Biochemist: The target is a TfoX N-terminal domain-containing protein from Hyphomicrobiales.

Its sequence is: MDAEGIRELFADILPVRVRRLFGGLGVYDGEMIFALVFKGDIYLKTSPATLEHFVAAGCRPFTYEARSRERALGYWSLPDAALDDTDTLRIWTNLAREAARQKASRLKPRGSRLRPPLP

The starting design, a 69-residue minibinder, is: QSREERAQKAMFDAFDDFVEYLEKNGYTPRTFREAQRRFYRDMRRKERKYGFNVEDYDFEEFFRDEFLR

Structure prediction before any mutation:
Amino acid sequence: MDAEGIRELFADILPVRVRRLFGGLGVYDGEMIFALVFKGDIYLKTSPATLEHFVAAGCRPFTYEARSRERALGYWSLPDAALDDTDTLRIWTNLAREAARQKASRLKPRGSRLRPPLP
Amino acid sequence: QSREERAQKAMFDAFDDFVEYLEKNGYTPRTFREAQRRFYRDMRRKERKYGFNVEDYDFEEFFRDEFLR
């Protein structure tokens, strides 16, 4: 799915911004990324508070290979049912936007404005 | 493996080095700036080999949202 297809998919939920990343797409709510698109599959941002919903639905994590290692970015696949049902898509999109708004709950030492990506 | 898949892997290799630098050196504004500098240097070195232009991608916006928010 290309950038125009992504904008059309989300049109009834929010006006998304779409940008190129790593040979795929990043999908933004304003300046806040909430989804990735790779090889036509959509992956939604997760947090510790939202992850159980993705696991329960049988979603799969986005992973990439680097230096012969498999790594994760804390994004999980959009359920296929959401592609055919705007109400379902809205539910999952709002979970991703909530995850994107959430900060790590743990206090950090000096200079802690930076955060690693979620697992 | 397609040319596009090889380019994507090369970009993720550079990103993984960026993350490892931060994990090893701490997450501060100074180390973030150095990690970004290293990332872009690596990406520019890869442009010719893998057939991409680093300026076609919005890595800065992604890094700010993922690591500064």

What does the site look like?

Structural biologist: Target Leu21, Phe22, Ile33, Phe38 and Tyr64 form a hydrophobic surface, with several arginines and lysines nearby. The binder meets it mainly through helices 1 and 3. All structures and binding outcomes here are computed, not measured.

Biochemist: With that design as the parent sequence, is the effect of p.Glu61Leu plus p.Arg69Asn on affinity positive, negative or null?

Structural biologist: Negative, by prediction. In helix 3, Leu61 still touches target Tyr28 but gives up the salt bridge to target Arg17. Terminal Asn69 meets target Ala104, and binder Phe67 loses its backbone hydrogen bond to target Arg115. Either swap could be responsible.

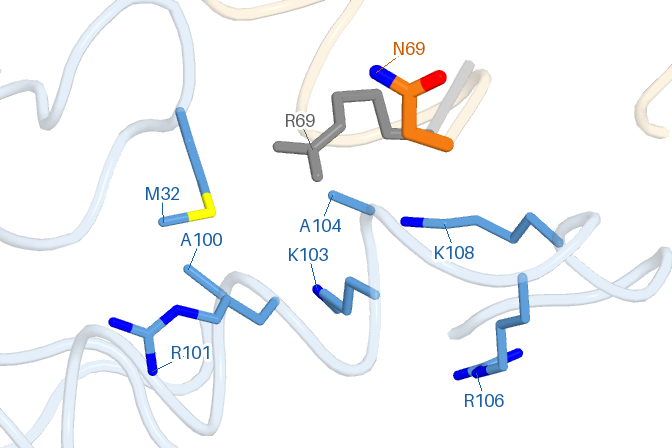
The p.Arg69Asn swap near target Lys103 and Ala104, with the old side chain gray, the new one orange and target residues blue. Only one of the repeated predictions is pictured each time, with dashes for its possible hydrogen bonds; a bond that most other predictions lack is treated as absent in the text.

Biochemist: Would you expect p.Lys9Tyr, p.Phe62Val, p.Asp65Val and p.Phe67Tyr to loosen the binder's hold?

Structural biologist: Yes, the predicted hold is far looser. No reliable pose emerges, so the new contacts are unknown. Binder Phe62 had covered target Leu21, Phe22 and Ile33, and Asp65 had paired with target Lys45; small, uncharged valines plausibly replace neither.

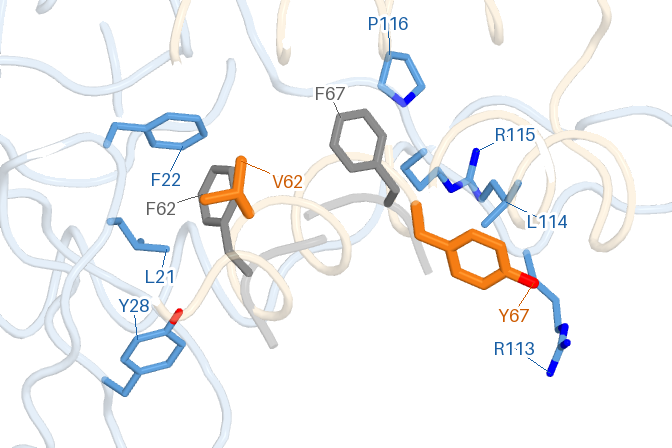
The p.Phe67Tyr and p.Phe62Val swaps, laid onto the parent's pose near target Leu21, Phe22 and Arg115.

Biochemist: What's the binding outcome of p.Phe15Leu with p.Glu20Asp?

Structural biologist: A predicted reduction. In helix 1, Asp20 preserves the salt bridge to target Arg69, while Leu15 keeps target Phe22 and Tyr64 but falls short of Leu73. The ring's longer reach may matter.

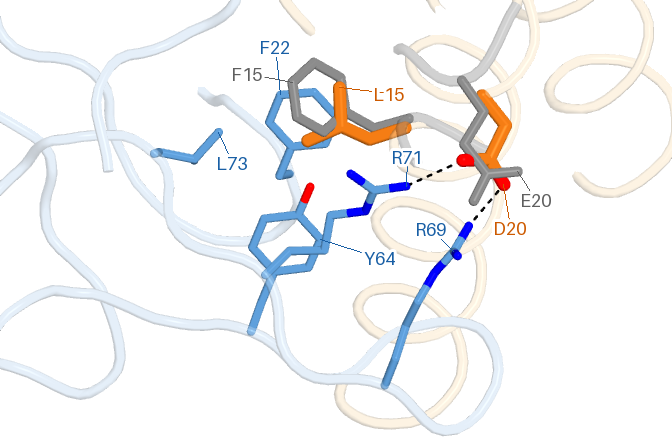
The p.Phe15Leu and p.Glu20Asp swaps with target Phe22, Tyr64, Arg69 and Leu73.

Biochemist: Is the mutant with p.Phe12Tyr and p.Asp13His a better binder than the parent sequence?

Structural biologist: No, it is predicted to be far poorer. His13 retains the hydrogen bond to target Arg67's backbone, but Tyr12 loses target Phe62, and binder Gln8 stops bonding to target Phe22's backbone. A hydroxyl may fit badly in this aromatic cluster.

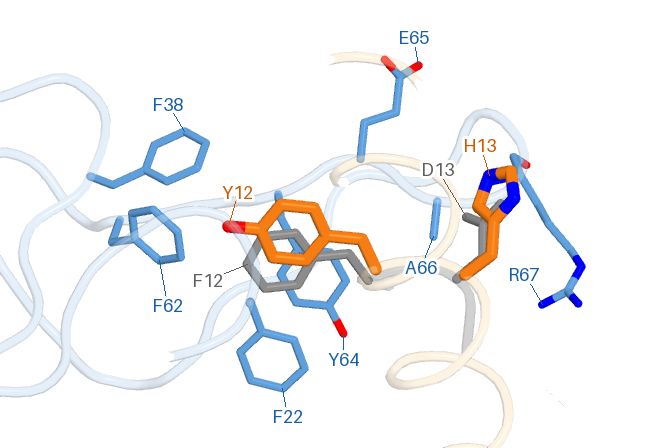
The p.Phe12Tyr and p.Asp13His swaps with target Phe22, Phe38, Phe62 and Arg67.

Biochemist: Do p.Phe15Met and p.Arg69Tyr make the binder less effective?

Structural biologist: Yes, far less, as modelled. Met15 keeps the ring's partners, and Tyr69 gains packing against target Lys103 and Leu107. Hydrogen bonds to the backbones of target Ile33 and Arg115 disappear, though the contacts hardly explain so large a drop.

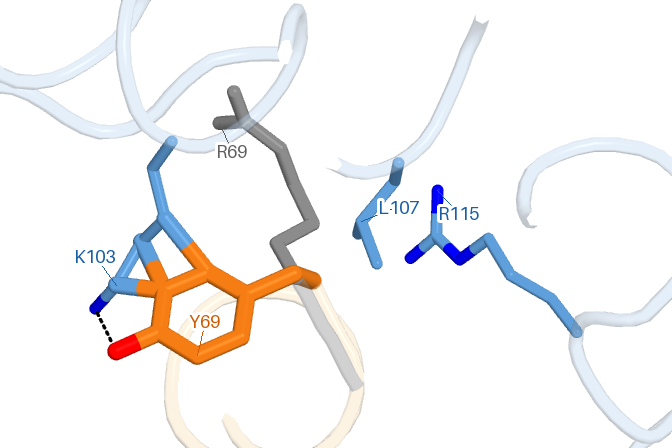
The p.Arg69Tyr swap near target Lys103, Leu107 and Arg115, with the old binder laid onto the new pose.

Biochemist: Is the combined effect of p.Val19Glu, p.Pro29Ser, p.Asp56Trp and p.Asp65Lys positive, negative or null?

Structural biologist: Negative in the prediction. Charge reversal at binder position 65 trades target Lys45 and Ile33 for a salt bridge to Glu31. Trp56 settles against target Arg20, but binder Glu20 loses target Arg69. Binder positions 19 and 29 make little contact either way.

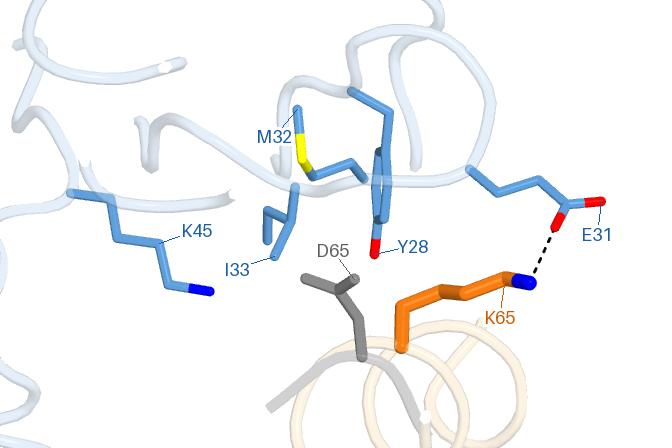
The p.Asp65Lys swap with target Glu31, Ile33 and Lys45.

Biochemist: Would p.Phe32His with p.Leu68Phe loosen the hold?

Structural biologist: Yes, the modelled hold loosens. Phe32 in helix 2 and Leu68 in the binder's tail both rested on target Leu114. Neither replacement finds a lasting partner, suggesting that a small hydrophobic patch comes apart.

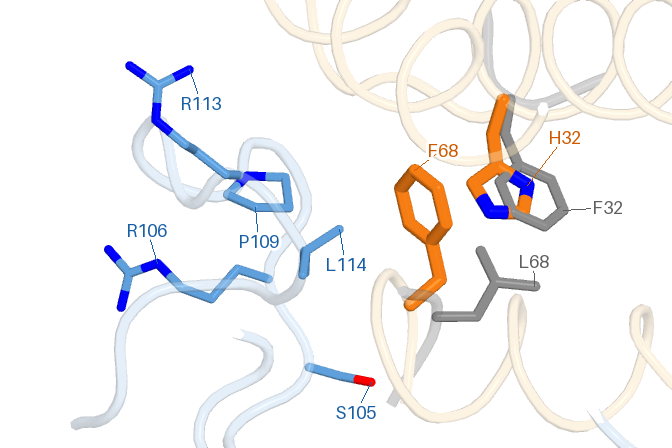
The p.Leu68Phe and p.Phe32His swaps near target Pro109, Arg113 and Leu114.

Biochemist: What happens to binding with p.Lys9Leu and p.Glu61Trp?

Structural biologist: It is predicted to fall. Leu9 only grazes target Glu65, where lysine had packed. Trp61 lies against target Tyr28 and Glu31 without the Arg17 salt bridge, and binder Phe32 loses target Leu114. No single cause stands out.

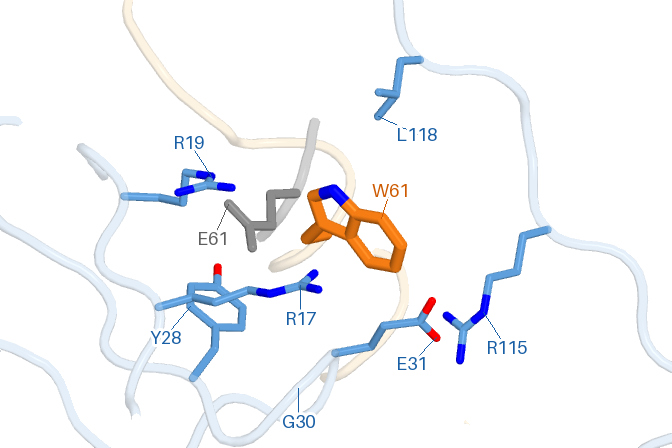
The p.Glu61Trp swap with target Arg17, Tyr28 and Glu31.

Biochemist: Does the mutant with p.Asp13Glu and p.Phe67Ser bind better than the parent sequence?

Structural biologist: No, its computed binding is poorer. Glu13 touches target Ala66 and Arg67 but drops the backbone hydrogen bond. Ser67 loses phenylalanine's contacts with target Arg115 and Pro117, perhaps because it offers so little surface for packing.

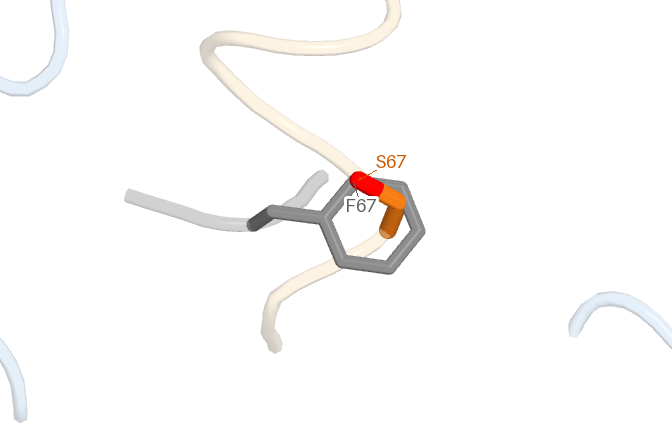
The p.Phe67Ser swap, with the old binder laid onto the new pose.

Biochemist: Do p.Phe12Tyr and p.Arg69Pro render the binder less effective?

Structural biologist: Yes, the predicted loss is large. Pro69 makes no stable contact, though arginine made little. Tyr12 again loses target Phe62, and binder Gln8 again loses its hydrogen bond. The repetition points toward the hydroxyl without isolating it.

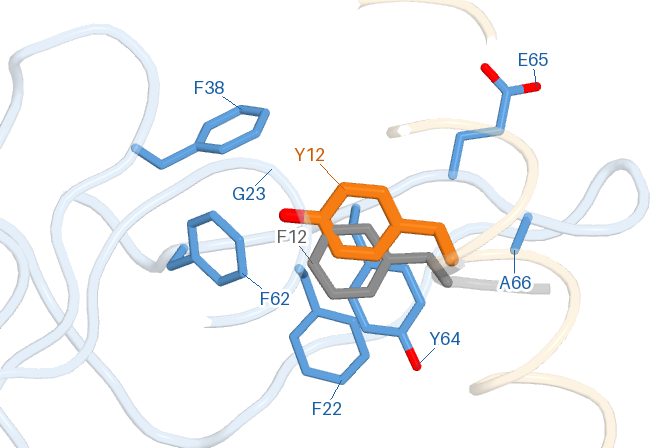
The p.Phe12Tyr swap among target Phe22, Phe38, Phe62 and Tyr64.

Biochemist: Which way does affinity move with p.Asp16Lys, p.Tyr57Glu, p.Phe62Val and p.Asp65Phe?

Structural biologist: Sharply down, by prediction. Asp16 had paired with target Arg69 and Arg71; lysine instead puts a positive charge beside the latter. Val62 keeps only target Leu21, and Phe65 exchanges target Ile33 and Lys45 for Met32. Glu57's new salt bridge to target Arg20 and hydrogen bonds to nearby backbone apparently cannot compensate.

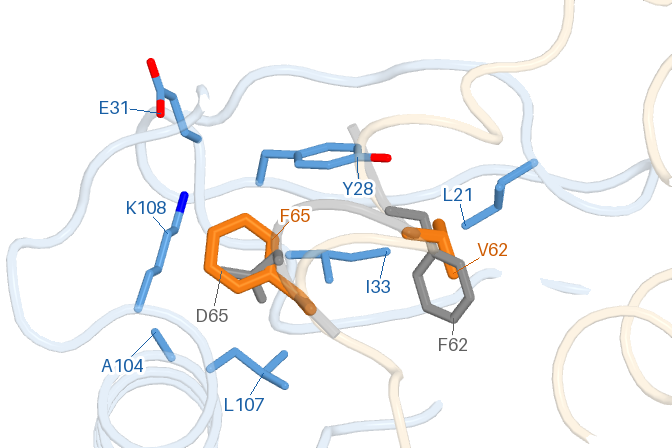
The p.Asp65Phe and p.Phe62Val swaps near target Leu21, Tyr28 and Ile33, with the old binder laid onto the new pose.

Biochemist: Would you expect p.Asp16Gly and p.Asp58Ser to loosen the hold?

Structural biologist: No, the predicted hold tightens, and this mutant becomes the parent sequence. Loop residue Ser58 gives up the salt bridge to target Arg19, keeps the backbone pairing with Arg20, and adds hydrogen bonds to that backbone and target Tyr28. These may outweigh the salt bridges lost with Gly16, although either swap could be helping.

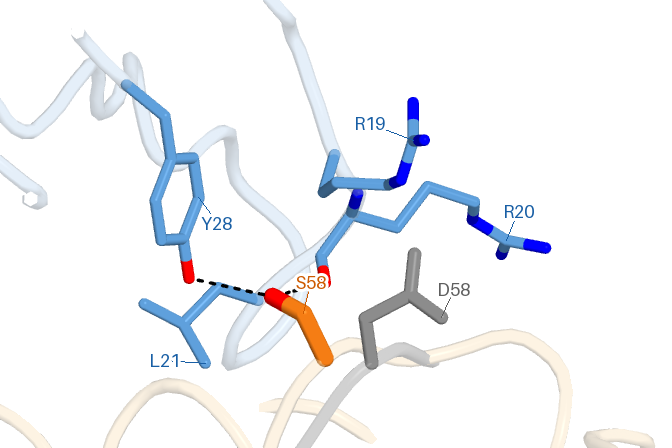
The p.Asp58Ser swap with target Arg19, Arg20 and Tyr28.

Biochemist: What's the binding outcome of p.Gln36Lys with p.Asp65Gln?

Structural biologist: A predicted improvement, so both join the parent sequence. Position 36 in helix 2 has no persistent target contact before or after. Gln65 stays against target Ile33, loses the Lys45 salt bridge, and moves its hydrogen bond to target Glu31's backbone. An amide, which can donate hydrogen bonds, may suit this stretch.

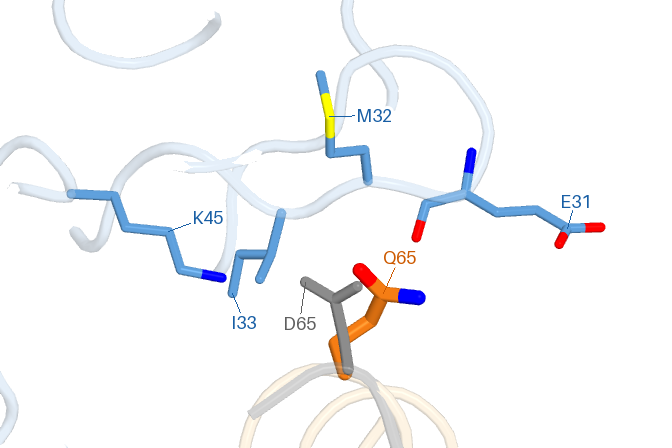
The p.Asp65Gln swap with target Glu31, Ile33 and Lys45.

Biochemist: Is the mutant with p.Asp56Asn, p.Phe59Leu, p.Glu61Leu and p.Gln65Asn a better binder than that parent?

Structural biologist: Yes, it is predicted to be better, and it becomes the parent sequence. The shorter Asn65 bonds to the backbones of both target Glu31 and Ile33, a plausible gain. Leu59 keeps target Leu21 and Phe22, and Asn56 remains peripheral. Leu61 sheds salt bridges to target Arg17 and Arg19 while lying on Tyr28 and Glu31. That swap also appeared in a poorer mutant, so its own contribution is unclear.

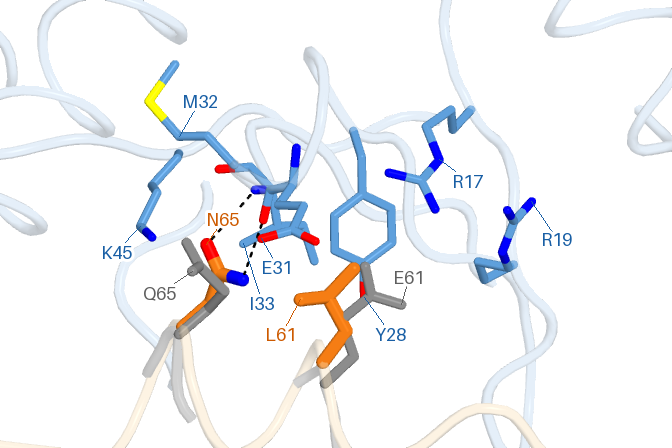
The p.Gln65Asn and p.Glu61Leu swaps with target Tyr28, Glu31 and Ile33.

Biochemist: Do p.Gln8Met, p.Asp13Glu, p.Tyr57Val and p.Phe62Arg make the binder less effective?

Structural biologist: Yes, far less by prediction, and the pose is too uncertain to read. Binder Tyr57 and Phe62 had together covered target Leu21, Phe22 and Ile33. Shrinking one and charging the other probably suits that hydrophobic surface poorly.

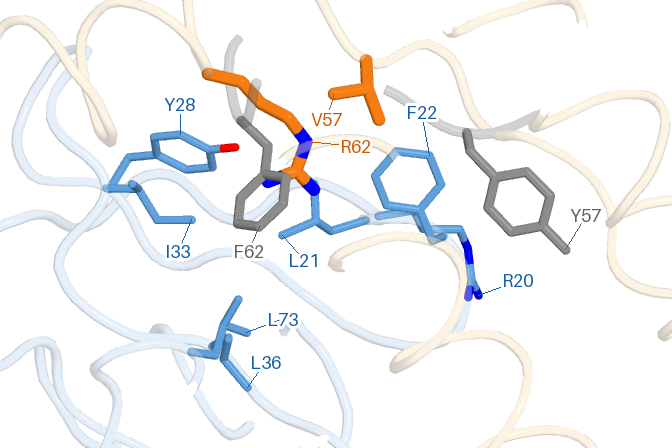
The p.Phe62Arg and p.Tyr57Val swaps with target Leu21, Phe22 and Ile33.

Biochemist: Is the effect of p.Phe12Pro, p.Gly16Ser, p.Glu20Asn and p.Tyr57Pro positive, negative or null?

Structural biologist: Strongly negative in the model, and the binder shifts position. Pro12 loses target Phe22 and Phe38, Pro57 disengages, and Asn20 lacks the salt bridge to target Arg69, although Ser16 bonds to target Arg71. The prolines may also distort helix 1 and the loop, whose backbone pairing with target Arg20 breaks.

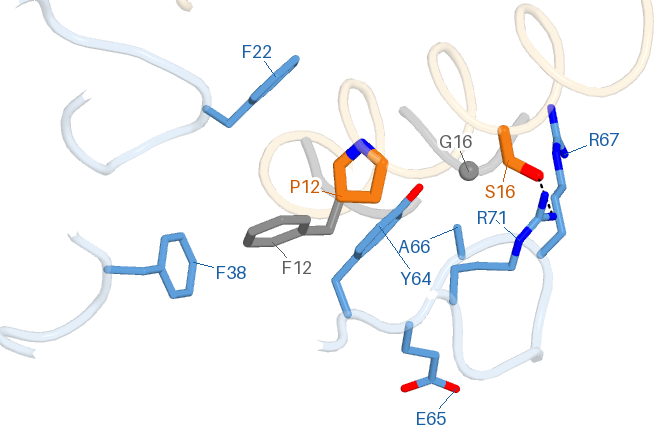
The p.Phe12Pro and p.Gly16Ser swaps with target Phe22, Phe38, Tyr64 and Arg71.

Biochemist: Would p.Asp13Asn, p.Phe15Leu, p.Asn65Gln and p.Arg69Asn loosen the hold?

Structural biologist: Yes, it is expected to loosen. Asn13 preserves its contacts, but Leu15 again misses target Leu73, and Gln65 loses the hydrogen bonds to target Glu31 and Ile33. Binder position 69 moves from target Leu107 to Lys103. The losses at 15 and 65 seem the likeliest causes.

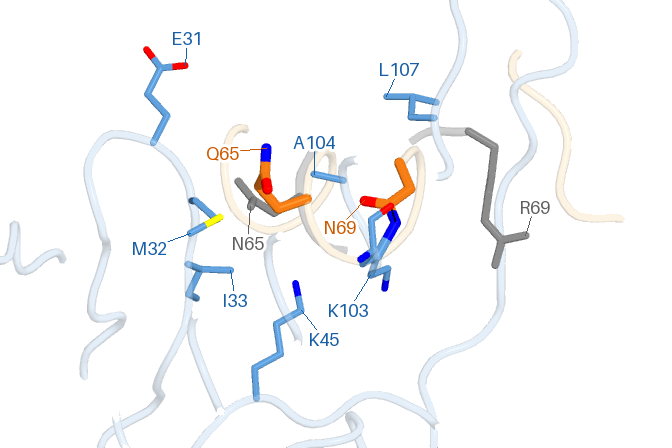
The p.Asn65Gln and p.Arg69Asn swaps with target Glu31, Ile33, Lys103 and Leu107.

Biochemist: Which design is best overall?

Structural biologist: The current parent sequence, carrying p.Asp16Gly, p.Gln36Lys, p.Asp56Asn, p.Asp58Ser, p.Phe59Leu, p.Glu61Leu and p.Asp65Asn. Its predicted binding is far better than the starting design's, and its interface is modelled with confidence.

Its sequence is: QSREERAQKAMFDAFGDFVEYLEKNGYTPRTFREAKRRFYRDMRRKERKYGFNVENYSLELFFRNEFLR

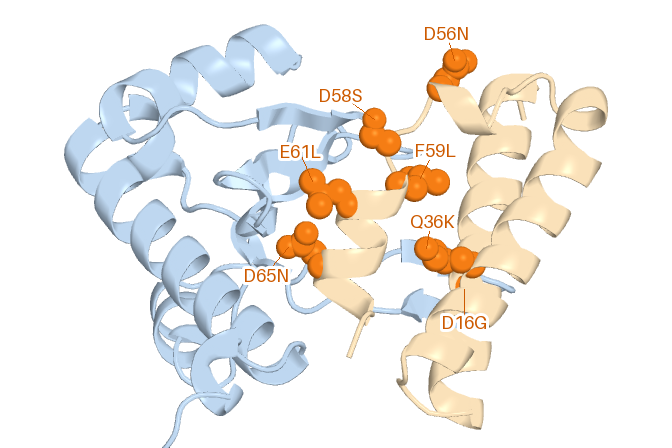
The whole final complex, with the target pale blue, the binder pale orange and side chains that differ from the start as orange spheres.

Biochemist: What does this target want from a binder?

Structural biologist: The predictions favor hydrophobic cover around target Leu21 and Phe22, extending to Ile33, Phe38 and Tyr64. The binder supplies it with Phe12, Phe15, Tyr57 and Phe62, supported by Met11 and Leu59.

Around that core, they favor small, neutral polar residues that meet the target's backbone: binder Ser58 at target Arg20, and binder Asn65 at target Glu31 and Ile33. Acidic binder residues 13, 17, 20 and 23 face target Arg67, Arg69 and Arg71. Not every salt bridge needs keeping, since each improved mutant gave some up.

They disfavor tyrosine at binder position 12, smaller or charged replacements for the core rings, proline at 12 or 57, and lysine at 16 beside the target's arginines. Because the swaps always came in groups, each of these preferences remains an inference.